# Designing a nanobody against a winged helix-turn-helix protein

The target was a bacterial winged helix-turn-helix domain-containing protein.

Target sequence: MTKEKIGEAAGLVWEKLITKDEIGLTELPRALKLKSDIAYQALGWLAREDKIHYRTKAGKVYVSLVEKEREVAKAAH

Starting nanobody, numbered sequentially along the chain: QVQLVESGGGLVQAGGSLRLSCAASGATPTSYTATWFRQAPGKEREFVAAVGILLGKITYLPSVKGRFTISRDNAKNTVYLQMSSLKPEDTAVYYCGGLFFLSGSRPTLDYYWGQGTQVTVSS

Backbone model:
Amino acid sequence: MTKEKIGEAAGLVWEKLITKDEIGLTELPRALKLKSDIAYQALGWLAREDKIHYRTKAGKVYVSLVEKEREVAKAAH
Amino acid sequence: QVQLVESGGGLVQAGGSLRLSCAASGATPTSYTATWFRQAPGKEREFVAAVGILLGKITYLPSVKGRFTISRDNAKNTVYLQMSSLKPEDTAVYYCGGLFFLSGSRPTLDYYWGQGTQVTVSS
Repeated sequence: MTKEKIGEAAGLVWEKLITKDEIGLTELPRALKLKSDIAYQALGWLAREDKIHYRTKAGKVYVSLVEKEREVAKAAH
Repeated sequence: QVQLVESGGGLVQAGGSLRLSCAASGATPTSYTATWFRQAPGKEREFVAAVGILLGKITYLPSVKGRFTISRDNAKNTVYLQMSSLKPEDTAVYYCGGLFFLSGSRPTLDYYWGQGTQVTVSS
């Protein structure tokens, strides 16, 4: 059950990042109404798949989809 | 392999309603987010709505919030998008799909998309 919840959460994170260019790391769990432990494990899964990257701006960490993933969403069909 | 088939599209006048269906067959994923996207001619595909199968979280594109409702029927492996108060700008091919978690000996995150169903809203 836990892996299944993390996998589902990875999908939720992915589609959230489709709708925004980036989102603050600490903001992400609230934005999805997910517990932070599930949200961050989902990010770990996406990172392992090379689907996201992180950027620091003014001391704050942001997460976004890599460009290849955005192309998948735009061209999927 | 998960196979997704959309249905329920058609021509409708502005202010009208349609219900889209997304039926899943083949290998059943143990967990995934069921997602609707749409693509209008000459535009990029855009996210419309999603529902998590286990976690139950629902997300909407702001411009459809309050007009569209996503739901699912677990017994039929079917996800629905109830569209009401339709506007000409909702005209698009609607796709269900997205990134799915497939459990098994090699758990994966894989993409699945249906063929799409046309929705045309006349003024």

Every structure and binding effect described here was computed, not measured.

## CDR2 and CDR1

The first design combined G52E, K57G and T59V, and was predicted to reduce affinity for the target. In the parent, binder K57 lay against target L12, K33 and L34 and hydrogen-bonded to the K33 backbone, while G52 only grazed the target and T59 had no steady contact. The variant could not be placed reliably. Removing the lysine side chain or bringing an acid near target E8 may have contributed.

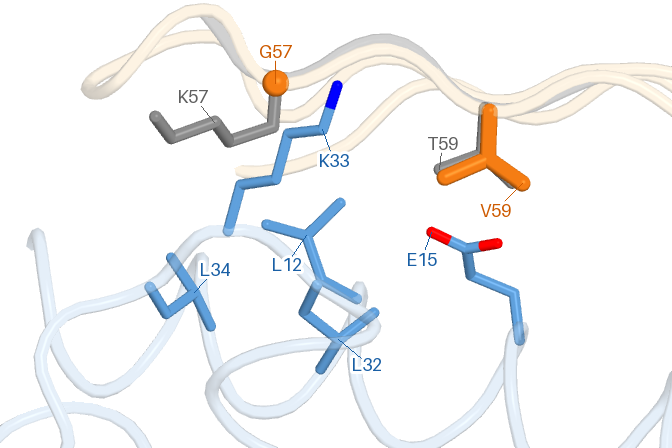
K57G and T59V laid onto the parent's pose near target L12, K33 and L34, with old side chains gray, new ones orange and target residues blue. Dashes in these pictures mark polar contacts in a single prediction; a bond that most other predictions lack is treated as absent in the text.

With Y32F and T33S, the modelled interaction suffered. Binder Y32 had hardly reached target E8, but T33 had hydrogen-bonded to the E8 backbone and rested on target L12 and E15. Serine lacks threonine's methyl group, which might have mattered in this parent, though the new pose was too uncertain to tell.

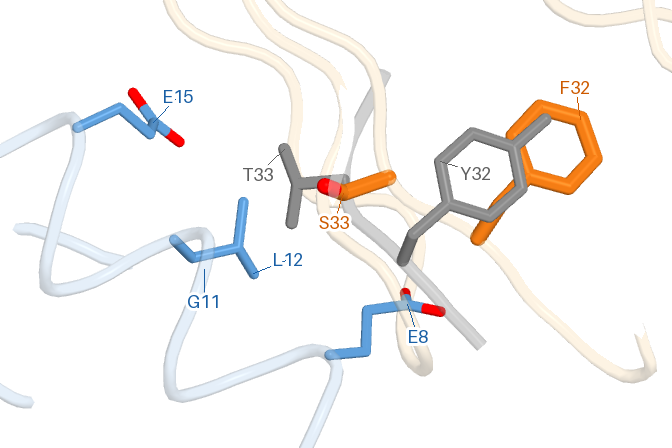
Y32F and T33S laid onto the parent's pose near target E8, G11, L12 and E15.

Predicted binding under T33S, G52N and L109F was impaired. Binder L109, in CDR3, had sat against target A10 and W45, where a rigid ring might fit less easily than leucine. No dependable pose emerged to separate that possibility from the other replacements.

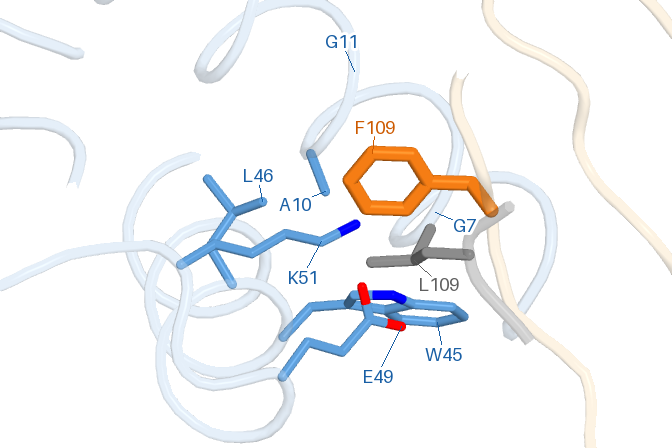
L109F near target A10, W45, L46 and E49.

After S31Q, T33S and L109F, the binder was expected to hold the target more loosely than the parent did. Binder S31 had touched target E4 and hydrogen-bonded to its backbone, so every replacement altered a contacting residue. The new contacts were again unresolved.

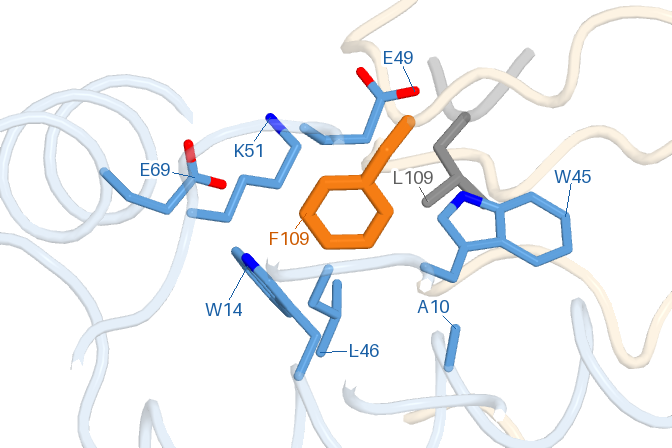
L109F near target A10, W14, W45 and K51.

For S31P with G52S, the computed verdict was probably no real difference. Proline cannot reproduce the hydrogen bond from binder S31 to target E4, and serine adds little bulk at position 52. The pose was uncertain, leaving the tie unexplained, and the starting design remained the parent.

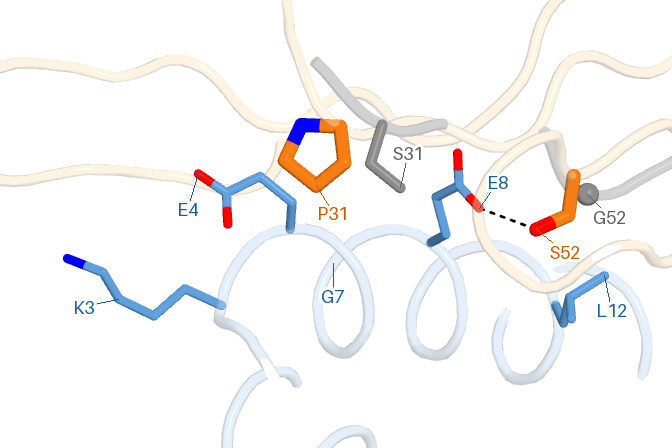
S31P and G52S near target E4, G7, E8 and L12.

The G52Y and D110R replacements were predicted to enhance affinity greatly. Where glycine had barely met the target, binder Y52 lay across target E8, G11 and L12 and hydrogen-bonded to E15. Tyrosine plausibly suited this helix because its ring could cover the surface over a glycine while its hydroxyl reached an acid.

Binder position 110 had no steady contact before or after, although a contribution from its charge reversal could not be excluded. Elsewhere, binder T59 and T108 gained hydrogen bonds to target E15 and E49, respectively, while L99 and Y111 lost touch with target K51. This design became the parent.

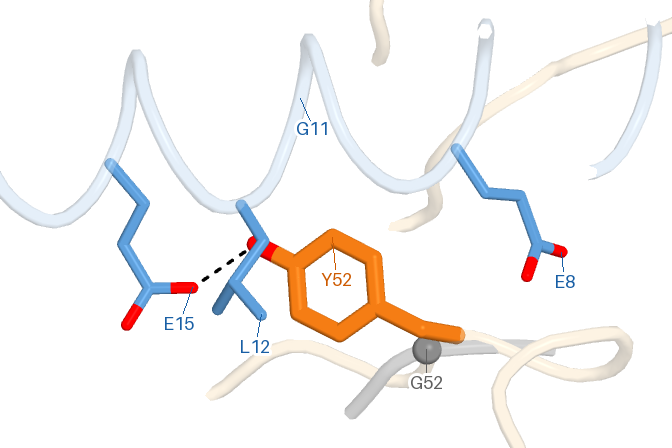
G52Y beside target E8, G11, L12 and E15.

## The central helix and its flanks

With T33S and P107F, the predicted interaction suffered badly. In the new parent, binder T33 only brushed target E8, and P107 only brushed target E49. Such light contacts did not explain the loss, and the variant had no reliable pose.

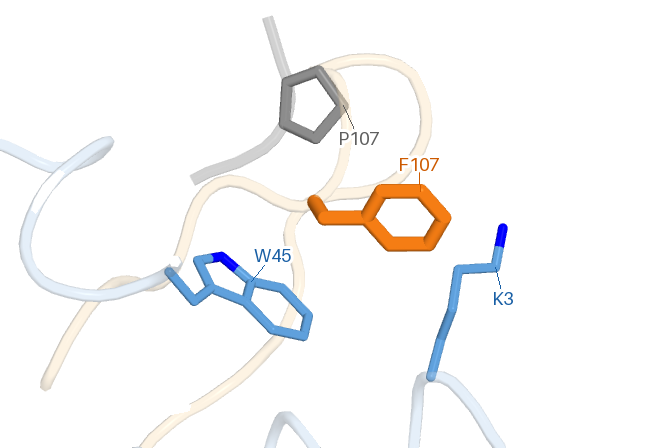
P107F laid onto the parent's pose near target K3 and W45.

Modelled binding under Y52D and L99R was severely impaired. Aspartate removed the ring at binder position 52 and brought negative charge toward target E8 and E15. Arginine put a charge where binder L99 had leaned on target W14. Either could have hurt, but the new contacts could not be established.

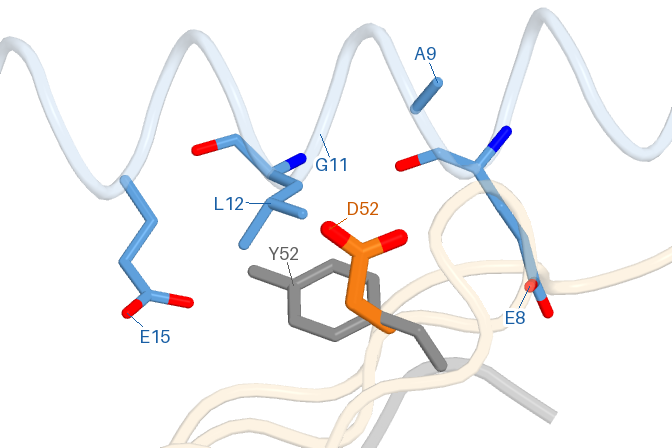
Y52D laid onto the parent's pose near target E8, G11, L12 and E15.

After Y52W, I53V and L54F, the computed hold on the target was much looser than the parent's. Binder I53 and L54 had hydrogen-bonded to target E8 through their backbones, with L54 also covering target E4 and K5. Larger rings might have crowded this loop, and tryptophan lacks the hydroxyl that Y52 offered target E15. No trustworthy pose was available to confirm either idea.

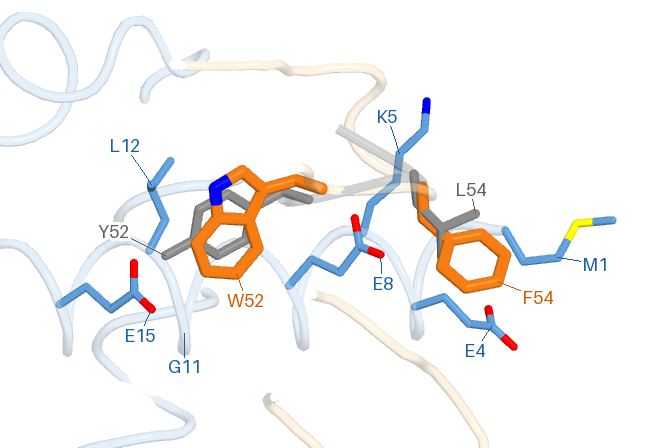
Y52W and L54F near target E4, K5, E8, L12 and E15.

For Y32F, T33S and I53T, the prediction was a probable gain in affinity. Binder F32 settled against target G7 and W45, whereas Y32 had only grazed E8, suggesting that the ring had found a nonpolar resting place. Binder S33 lightly touched target G11, T53 kept its backbone bond to target E8, and Y52 added a bond to the target G11 backbone. Binder E44 lost its salt bridge to target K74, and L54 and L99 lost contact with target K5 and W14, respectively.

All three replacements were carried forward. Y32F and T33S had fared worse in the starting design, so their value apparently depended on their company, which now included Y52, T53 and R110.

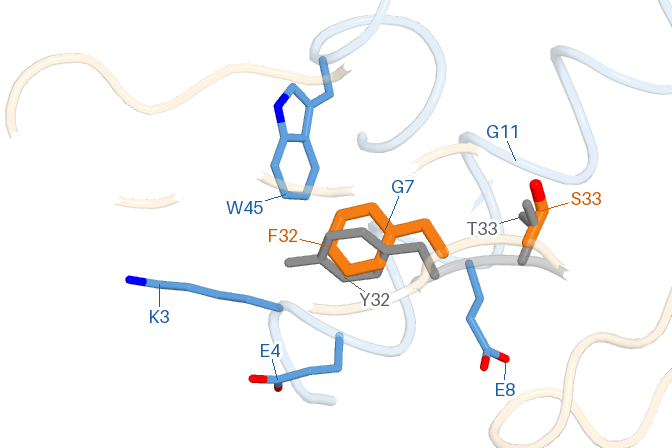
Y32F and T33S near target G7, E8, G11 and W45.

## CDR3 beside target W45 and E49

The S31Q, R106I and T108S replacements reduced predicted affinity. Isoleucine removed the positive charge of binder R106 from near target R48, but made no steady contact itself. Binder T108 had hydrogen-bonded to target E49, which S108 barely reached, and position 31 had no steady contact either way. Binder R45 and Y52 also lost bonds to the target backbone. These losses may have outweighed any relief from repulsion.

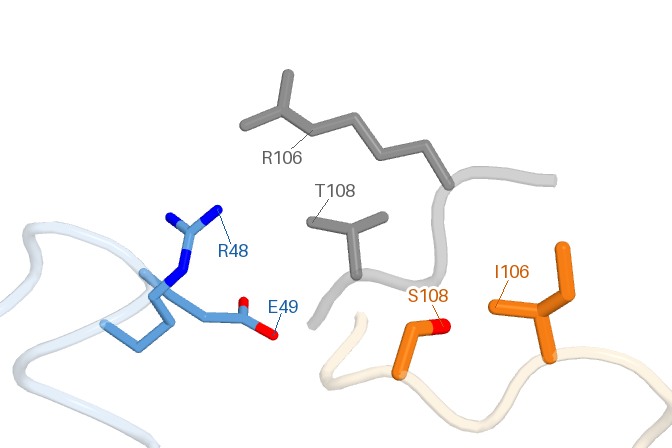
R106I and T108S near target R48 and E49.

With P107F and T108S, the computed interaction suffered greatly. Binder F107 made a backbone hydrogen bond to target W45, but its ring found no packing partner, and S108 again lost the bond to target E49. Binder F32 also left target G7 and W45, suggesting that the change in CDR3 had disturbed CDR1.

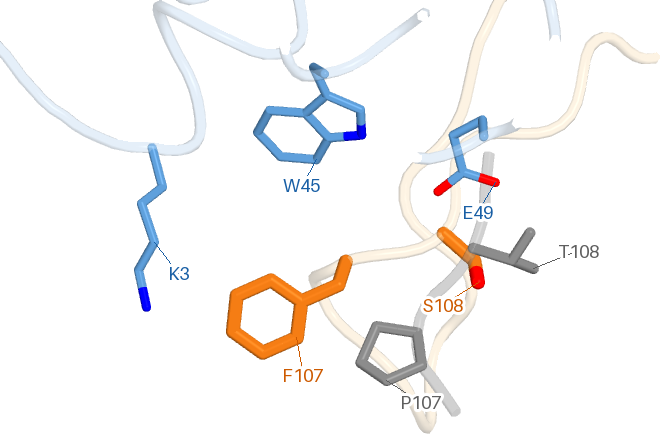
P107F and T108S near target K3, W45 and E49.

Predicted binding under S31Q, P107F and T108S was improved. Where proline had only skimmed target E49, binder F107 now rested on E49 and D50. Binder S108 hydrogen-bonded to target W45 and E49, and reached E49 through its backbone too. Binder F32 added contact with target E4, and S33 and T35 gained bonds to target E15, although R45, F47 and Y52 each gave up some contact.

Only S31Q separated this design from the preceding one, yet binder Q31 made no steady contact. Its effect was presumably indirect, and the contacts did not reveal the cause. All three replacements entered the parent.

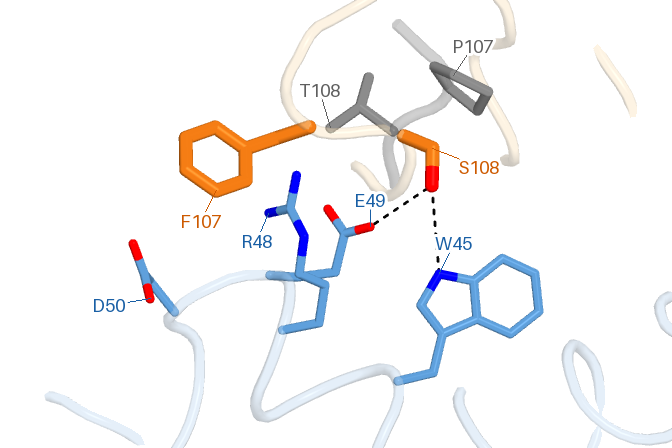
P107F and T108S beside target W45, R48, E49 and D50.

## Aromatic and aliphatic contacts across the loops

After Y52H, L54K and L109Y, the binder was predicted to grip far more loosely than the parent. Binder Y52 had bonded to target E15, L54 had lain along target E4, K5 and E8, and L109 had packed against target W45 and E49. A shorter ring at 52, a charge near target K5 or extra bulk at 109 could each have interfered, but the pose remained unresolved.

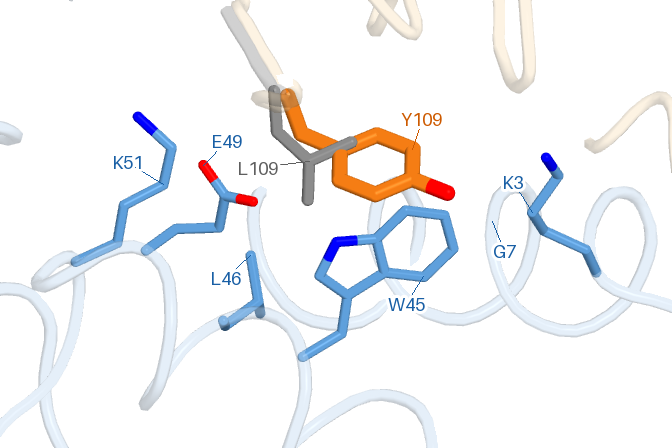
L109Y laid onto the parent's pose near target W45, L46, E49 and K51.

For K57R with F101L, the modelled result was probably a large loss in affinity. Binder R57 kept lysine's bond to the target K33 backbone, added one to L32 and shifted its packing from L34 to L12. Binder L101, however, scarcely touched target W45, on which F101 had rested. Binder F32, F37 and L54 also lost packing. Weaker coverage of the tryptophan was a plausible cause, though it was not isolated.

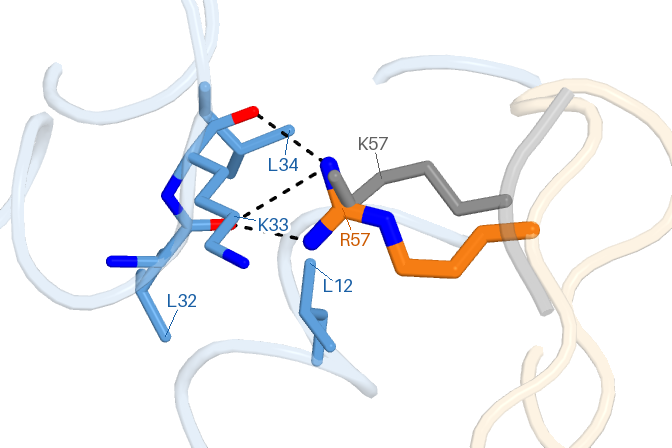
K57R beside target L12, L32, K33 and L34.

The F32Y and F101V replacements sharply reduced predicted affinity. Binder Y32 retained contact with target E4, G7 and W45, and V101 still met W45. The losses appeared further along CDR3, where binder F107 left target E49 and D50 and S108 lost its bond to target W45. The ring at 101 may therefore have supported the loop, although the added hydroxyl at 32 could also have contributed.

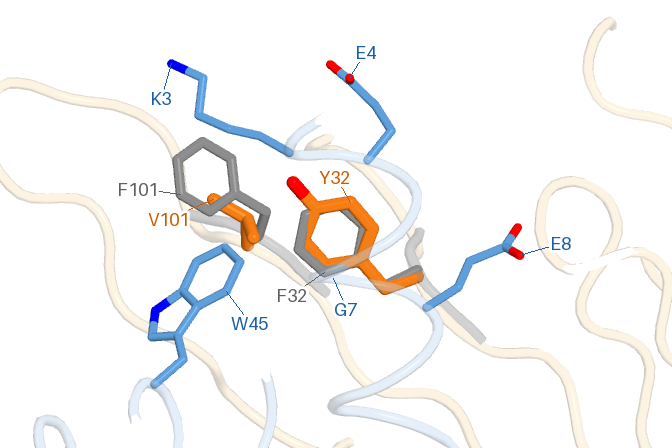
F32Y and F101V near target E4, G7 and W45.

With F32E, L109V and Y111F, the predicted interaction suffered heavily. Binder E32 lost the ring's packing on target E4, G7 and W45 and merely grazed the like-charged E8. Binder V109 kept its backbone bonds to target E49 and K51 and its contact with W45, but no longer packed against E49. Binder F111 stayed on target W14 but, lacking a hydroxyl, lost the bond to target E15, as did binder S33. New contacts from binder F107 to target K3 and W45 apparently did not compensate.

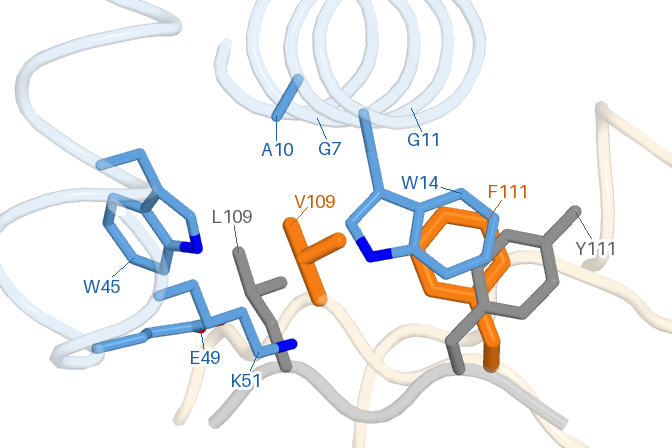
L109V and Y111F near target A10, W14, W45, E49 and K51.

## The whole interface

The best design overall came from the S31Q, P107F and T108S step and also carried the earlier Y32F, T33S, G52Y, I53T and D110R. It had a confidently modelled interface and was predicted to bind far better than the starting nanobody.

Final sequence: QVQLVESGGGLVQAGGSLRLSCAASGATPTQFSATWFRQAPGKEREFVAAVYTLLGKITYLPSVKGRFTISRDNAKNTVYLQMSSLKPEDTAVYYCGGLFFLSGSRFSLRYYWGQGTQVTVSS

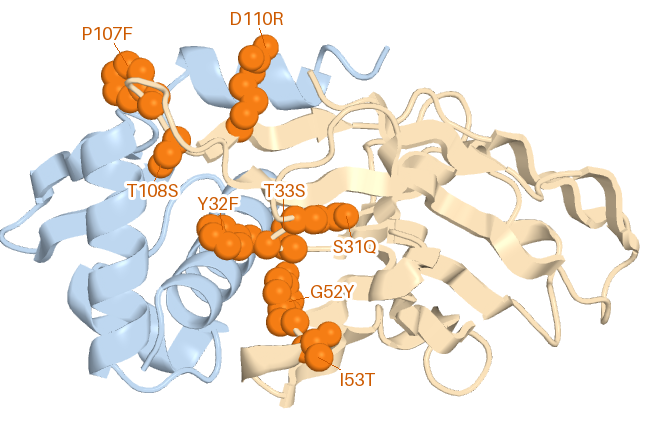
The final complex, with the target pale blue, the binder pale orange and side chains that differ from the start as orange spheres.

The predictions favored tyrosine at binder position 52, covering target E8 and L12 and bonding to E15. That glutamate also accepted hydrogen bonds from the hydroxyls of binder S33, T35 and Y111. Nearby, the backbone of binder residues 53 to 55 engaged target E8, leucines 54 and 55 supplied packing, and K57 reached the target K33 backbone.

Around target W45, the models favored phenylalanine at binder positions 32 and 101 and leucine at 109. Binder F107 and S108 engaged the target E49 region, but were favored together only alongside Q31. The framework extended the interface, with binder F37 on target E15 and I18, and W113 on target W14 and the C-terminal end.

The predictions argued against acids at binder positions 32 and 52, smaller aliphatic residues at 101, rings or lysine at 54, rings at 109 and removal of the Y111 hydroxyl. Because these replacements came in groups, each warning remained an inference. Overall, the models favored nonpolar cover for the target's glycines and tryptophans, and neutral hydrogen-bond donors for its glutamates.